Mutations in a minibinder against Cu-Zn superoxide dismutase

The target was a fungal Cu-Zn superoxide dismutase (leotiomyceta), with the sequence: MVKAVAVVRGDSKVTGSVVFEQESESAPTKITWDITGNDANAKRGMHIHTFGDNTNGCTSAGPHFNPHNKGHGAPEDEDRHVGDLGNIETDAQGNSKGTVTDKHVKLIGPESVIGRTVVVHGGTDDLGKGQNEESKKTGNAGPRPACGVIGISN

The starting binder had 69 residues: DEERRMRFIRRAEKEFLKLAKIMAEKKRFLSKKERKAVENRMHRLMDAVADEGDMKLYYEMVRILKRVQ

The two are predicted to dock like this:
Amino acid sequence: MVKAVAVVRGDSKVTGSVVFEQESESAPTKITWDITGNDANAKRGMHIHTFGDNTNGCTSAGPHFNPHNKGHGAPEDEDRHVGDLGNIETDAQGNSKGTVTDKHVKLIGPESVIGRTVVVHGGTDDLGKGQNEESKKTGNAGPRPACGVIGISN
Amino acid sequence: DEERRMRFIRRAEKEFLKLAKIMAEKKRFLSKKERKAVENRMHRLMDAVADEGDMKLYYEMVRILKRVQ
């Protein structure tokens, strides 16, 4: 069992946490978020980005974590970045709490996401189904109002 | 392939710089909504350049965006 946590924040009202739990390298990872401060009744892209470097806020985190050189997709797609976690959905108060399991994100082994960055985007991830070339690169999720480095937790 | 990657990066940079010029020179004629739309498009282009692995250009785009916001 490995547990990790990202505390997301930035130059915005968006704040919260994302908790990762993995029993073993071959097990899927349980991902639980509790994010506040977003627009009400919205969908917002949430992705793991390559670098745990927040020296220039969330922009220094770089691109989606993509160790297998694939395109951007939905969590259920085979052609997706490892970091492609789709959208979180916000309620009427702009809050989002949820849990998913994901077979691509790992905390154990050479592709561990520990030390990388979770970004909560200011736009909706089109899941690779958008009308422009950027859709297959980033999902058109847009600005990065909040992010946090994924650290080992007890 | 590499040629497609480089064509994309060049097109993205060109569009980004055009939008940056609009923000630098004509921002006062844009509504708040229009300014946000321009900035959001700039962000999408930056992120796509980072996806293609051109981190040098990406950081230059970050600096330009900050200057014109």

All structures, and the effect of every mutation, were inferred from computational predictions rather than measured.

The starting design served as the template for D47W, which was predicted to be strongly deleterious. D47, on the binder's second helix, had formed a salt bridge with target R144 and rested against target T138. With tryptophan there, the binder could not be placed reliably. Losing the charge pair and crowding the site with a large ring were both plausible causes.

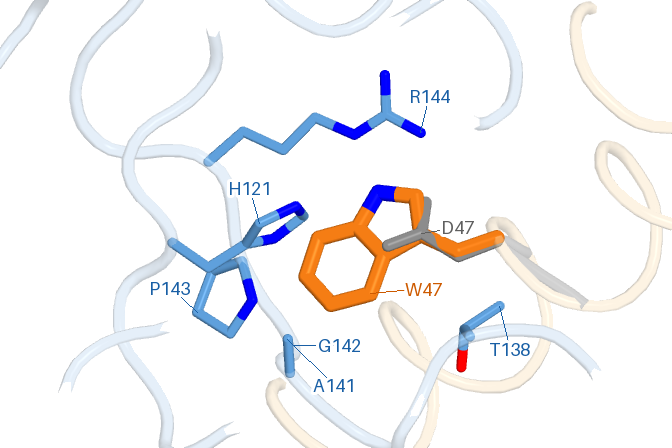
D47W laid onto the template's pose, with the old side chain in gray, the new one in orange, and target residues including T138 and R144 in blue. These views use one predicted model apiece and draw its polar contacts as dashes; some don't hold up in repeat predictions, and the text doesn't count them.

D51G, one turn along the same helix, ranked lower than the template. The aspartate had hydrogen-bonded to target H81 and lain against target K137, whereas glycine only grazed target P63. Removing the side chain gave up both interactions and may also have loosened the helix.

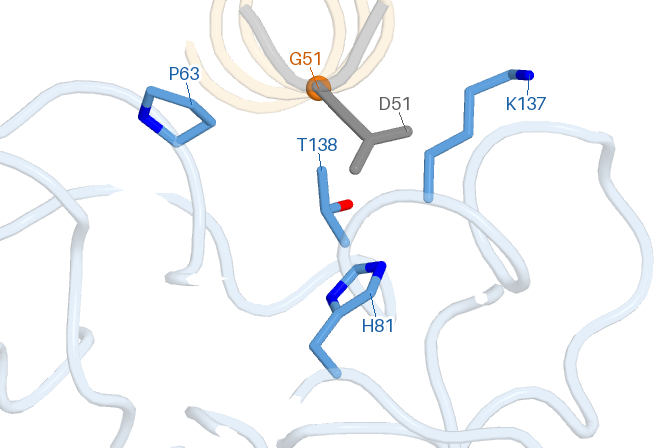
D51G with target P63, H81, K137 and T138.

The double mutation A48V/A50L was predicted to be neutral and was not kept. On the second helix, V48 retained the alanine's contact with target E134 but lost target K137. L50 reached target G62 as well as P63, while binder M55 lost its own contact with that proline. The larger side chains appeared to trade one contact for another.

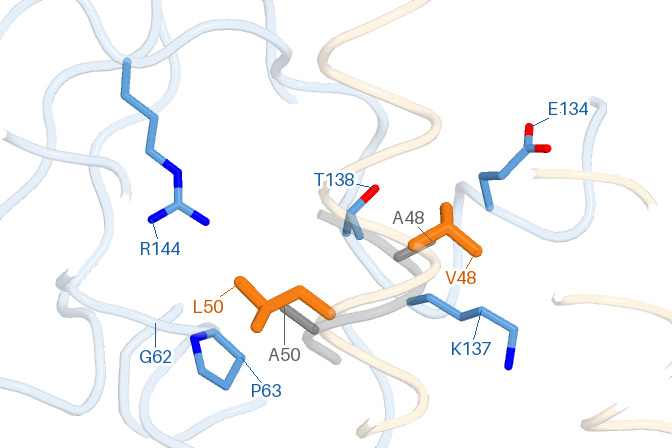
A48V/A50L with target G62, P63, E134 and K137.

F8R/K66Q was expected to hurt severely, and no dependable complex emerged. F8, on the first helix, had lain against target E133, E134 and K137, and K66, on the third, had hydrogen-bonded to target N56. Arginine might seem a natural partner for two glutamates, but a ring may be better at covering the hydrocarbon stems of charged side chains. The two mutations' effects could not be separated.

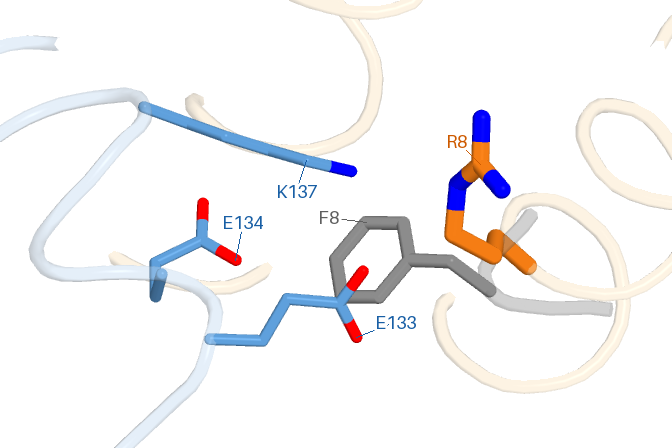
F8R with target E133, E134 and K137.

On its own, F8L ranked far lower. Leucine kept the position hydrophobic, yet the binder no longer had a well-defined placement. This suggested that the patch formed by target E133, E134 and K137 needed the size or flat face of the phenyl ring.

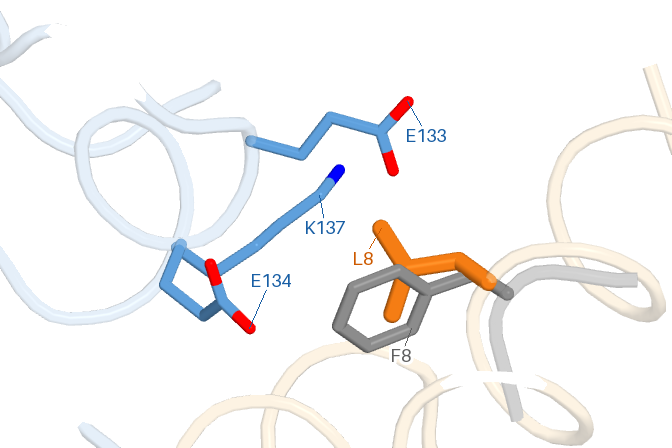
F8L beside target E133, E134 and K137.

The variant F8H/R11A/Y58W was predicted to be highly damaging. It put a smaller, more polar ring at binder position 8 and removed the salt bridge from binder R11 to target E133. It also replaced a third-helix tyrosine that had leaned on target T59 and hydrogen-bonded to both that residue's backbone and target R144. The modelled complex was too uncertain to show which change mattered most.

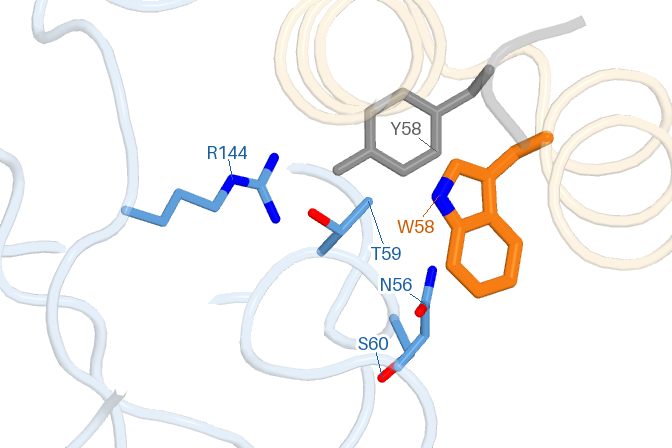
Y58W with target N56, T59, S60 and R144.

F8Y/N40T was predicted to be beneficial and became the template. Y8 preserved the ring's contacts with target E133, E134 and K137 and added a hydrogen bond to E134. On the second helix, N40 had touched target P143, while T40 made no consistent contact. The tyrosine hydroxyl was the likelier source of the gain, although neither mutation was tested alone.

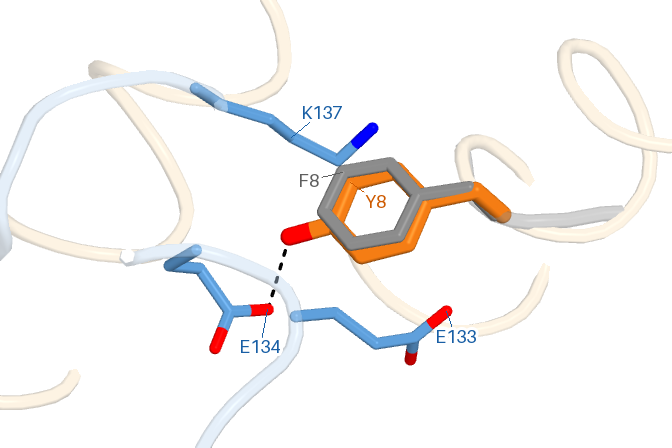
F8Y with target E133, E134 and K137.

Against this new template, A50M/M55I ranked lower. M50 spanned target G62 and P63, as leucine had earlier, but I55 on the third helix lost the methionine's contact with target P63. The neutral A48V/A50L variant had shown the same exchange, so these contacts alone did not explain the decline.

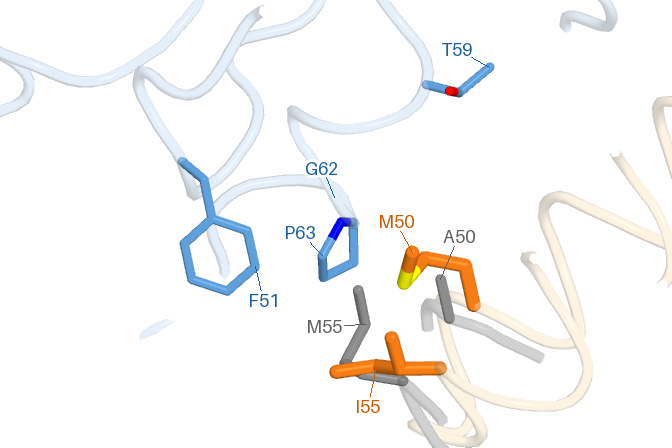
A50M/M55I with target F51, T59, G62 and P63.

A deleterious effect was predicted for Y8F/K18E/D51E. Returning to phenylalanine removed the hydrogen bond to target E134, while binder position 18, on the first helix, had no lasting target contact with either charge. The longer E51 still touched target K137, but exchanged the hydrogen bond to target H81 for one to the backbone of target H64, and lay against that histidine and P63. Either lost bond could have contributed.

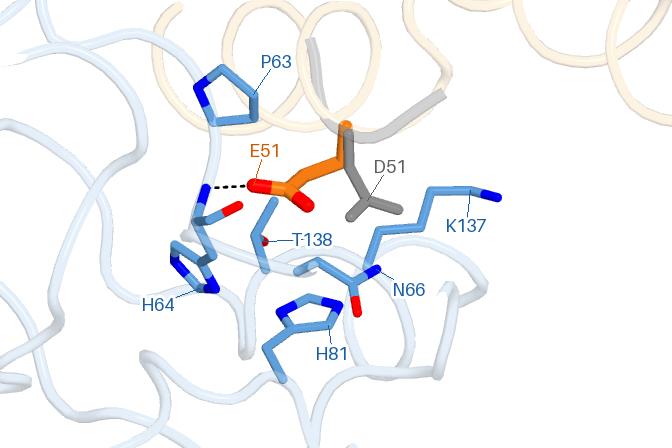
D51E with target P63, H64, H81 and K137.

The single mutation Y59F was expected to help, and it was carried forward. In the template, this third-helix tyrosine had rested on target S60 and hydrogen-bonded to its backbone. Phenylalanine kept the packing without the bond, so the contacts did not account for the gain. One possibility was that the hydroxyl cost more to strip of water than its hydrogen bond repaid.

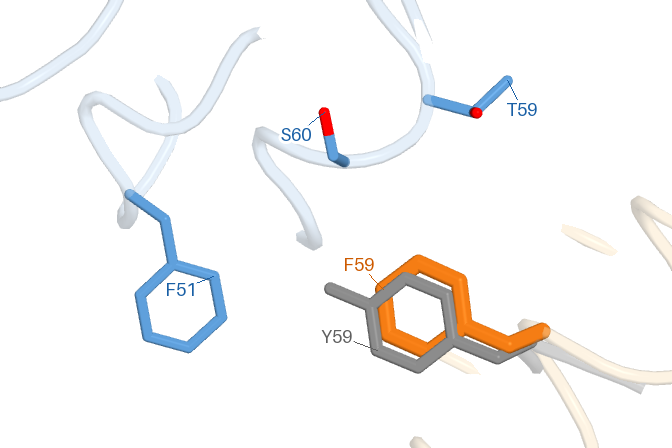
Y59F with target F51, T59 and S60.

R11L/D47P/E52R ranked far lower than the updated template and gave no trustworthy binding arrangement. Binder R11, D47 and E52 had formed salt bridges with target E133, R144 and K137, respectively. Beyond removing those pairs, the variant put a helix-breaking proline within the second helix and a positive charge near target K137. Any of these changes could have been costly.

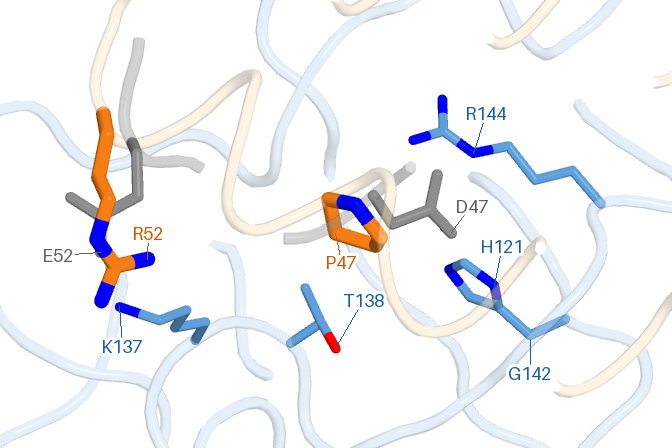
D47P/E52R laid onto the template's pose, with target K137, T138 and R144.

K32P was predicted to be tolerated, with no advantage, and the template stayed as it was. Neither side chain engaged the target steadily. The position lay near the beginning of the binder's second helix, where proline is generally easier to accommodate than in the middle.

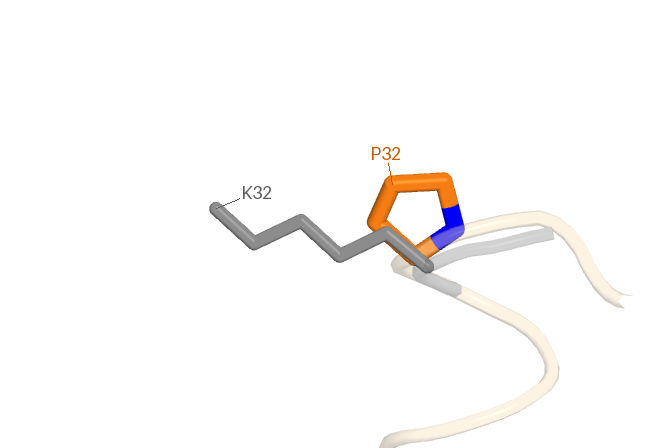
K32P, with no target residue close enough to be drawn.

Y8Q/D51N was predicted to be severely damaging, and the binder's position became uncertain. Glutamine could in principle still hydrogen-bond, but it lacked the ring that had covered target E133, E134 and K137. Asparagine kept the shape of binder D51 while removing its negative charge beside target K137. The result fitted a need for a phenyl-type ring at binder position 8, without isolating it.

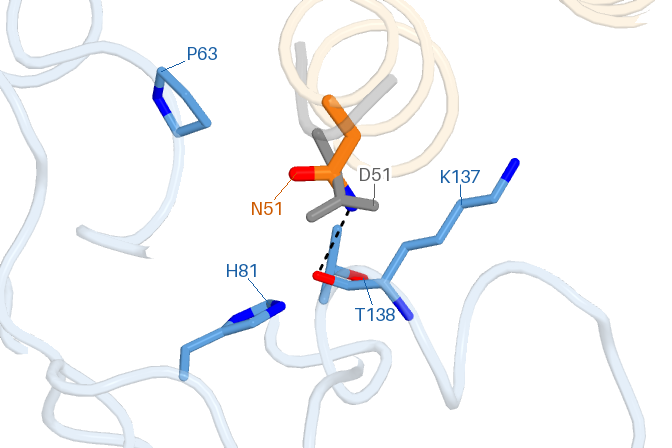
D51N with target P63, H81, K137 and T138.

L30M/E39V/R44I was predicted to be advantageous, and all three mutations entered the template. Binder positions 30, in a loop, and 39, on the second helix, had no persistent target contact before or after. I44 kept the arginine's contact with target N140 and added one with target E134. Elsewhere, binder T40 and D47 gained contacts with target P143 and T138, respectively, while binder A48 lost target E134. A compact hydrophobic residue at 44 may have seated the helix better, though the other two mutations could have contributed indirectly.

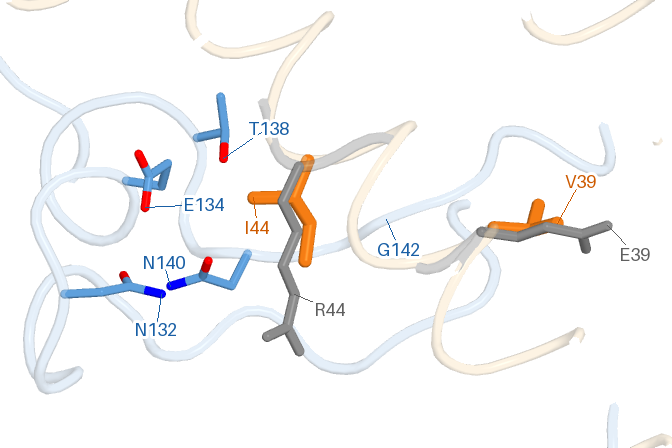
R44I and E39V with target N132, E134, T138 and N140.

The combination I44W/L45R/A50L was expected to hurt. W44 touched target N140 but no longer E134, R45 only brushed target E134 as leucine had, and L50 again reached target G62 and P63. Binder A48 and F59 picked up contacts with target E134 and T59, respectively. However, binder R41 lost its salt bridge to target E134, binder D51 its hydrogen bond to target H81, and binder T40 its contact with target P143. The added bulk may have shifted the second helix away from its polar partners.

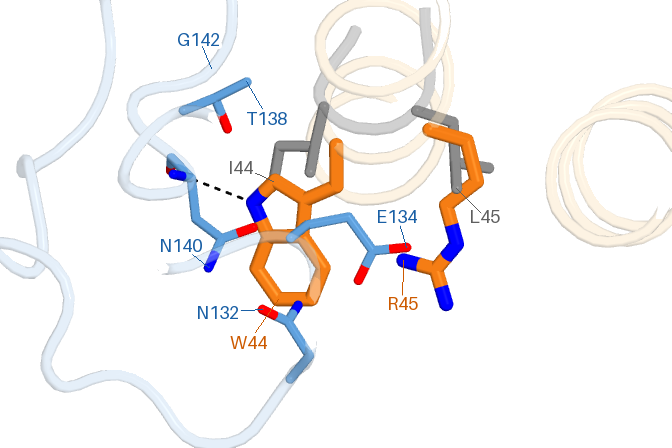
I44W/L45R with target N132, E134, T138 and N140.

H43M ranked about level with the template and was not adopted. The second-helix histidine had lain across target G142 and P143, whereas methionine touched only the proline. Binder E52 gained packing against target K137, and binder T40 lost target P143. The imidazole ring therefore seemed dispensable.

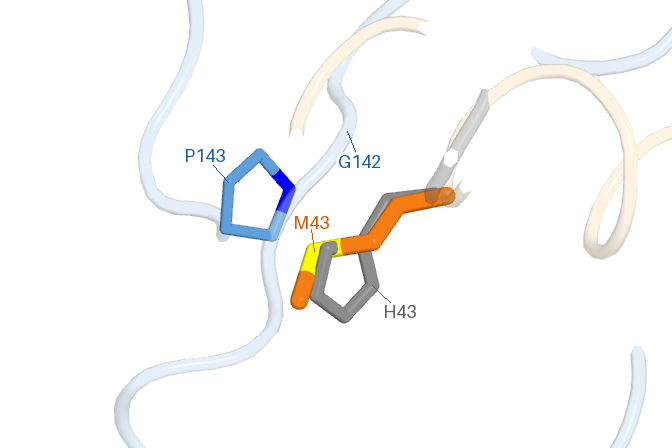
H43M with target G142 and P143.

The best design carried F8Y/L30M/E39V/N40T/R44I/Y59F. It ranked far higher than the starting binder, and its interface was predicted with confidence.

Its sequence was: DEERRMRYIRRAEKEFLKLAKIMAEKKRFMSKKERKAVVTRMHILMDAVADEGDMKLYFEMVRILKRVQ

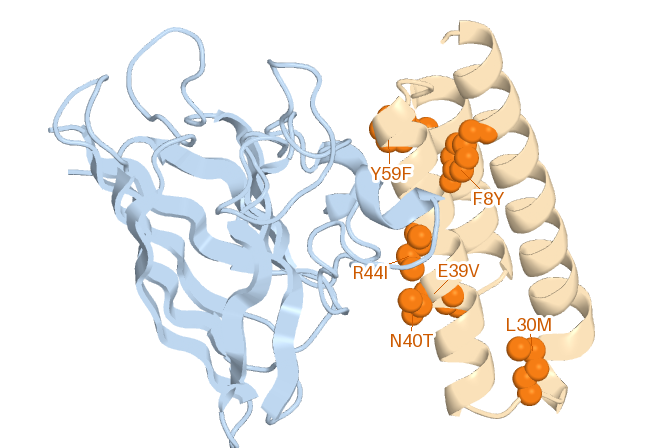
The whole final complex, with the target in pale blue, the binder in pale orange, and side chains that differ from the start as orange spheres.

Against this target, the predictions favored a phenyl-type ring at binder position 8, lying over target E133, E134 and K137. Tyrosine, which also hydrogen-bonded to E134, was probably the best choice tried. They also favored aspartate at binder position 47, paired with target R144, and at 51, beside target H81 and K137. Single mutations supported the importance of all three positions. The best design also retained the salt bridges from binder R11, R41 and E52 to target E133, E134 and K137, and the hydrogen bonds from binder Y58 to target T59 and R144, although their individual worth was not tested.

Around these residues, the predictions favored phenylalanine over tyrosine at binder position 59, against target S60, and, less certainly, isoleucine at 44, against target E134 and N140. The binder accepted methionine at 43 and proline at 32 without benefit, and no variant that enlarged binder A48 or A50 ranked higher. The changes to avoid, on this computed evidence, were replacing the six-membered ring at 8, giving up either aspartate, and loading the target-facing side of the second helix with very bulky residues.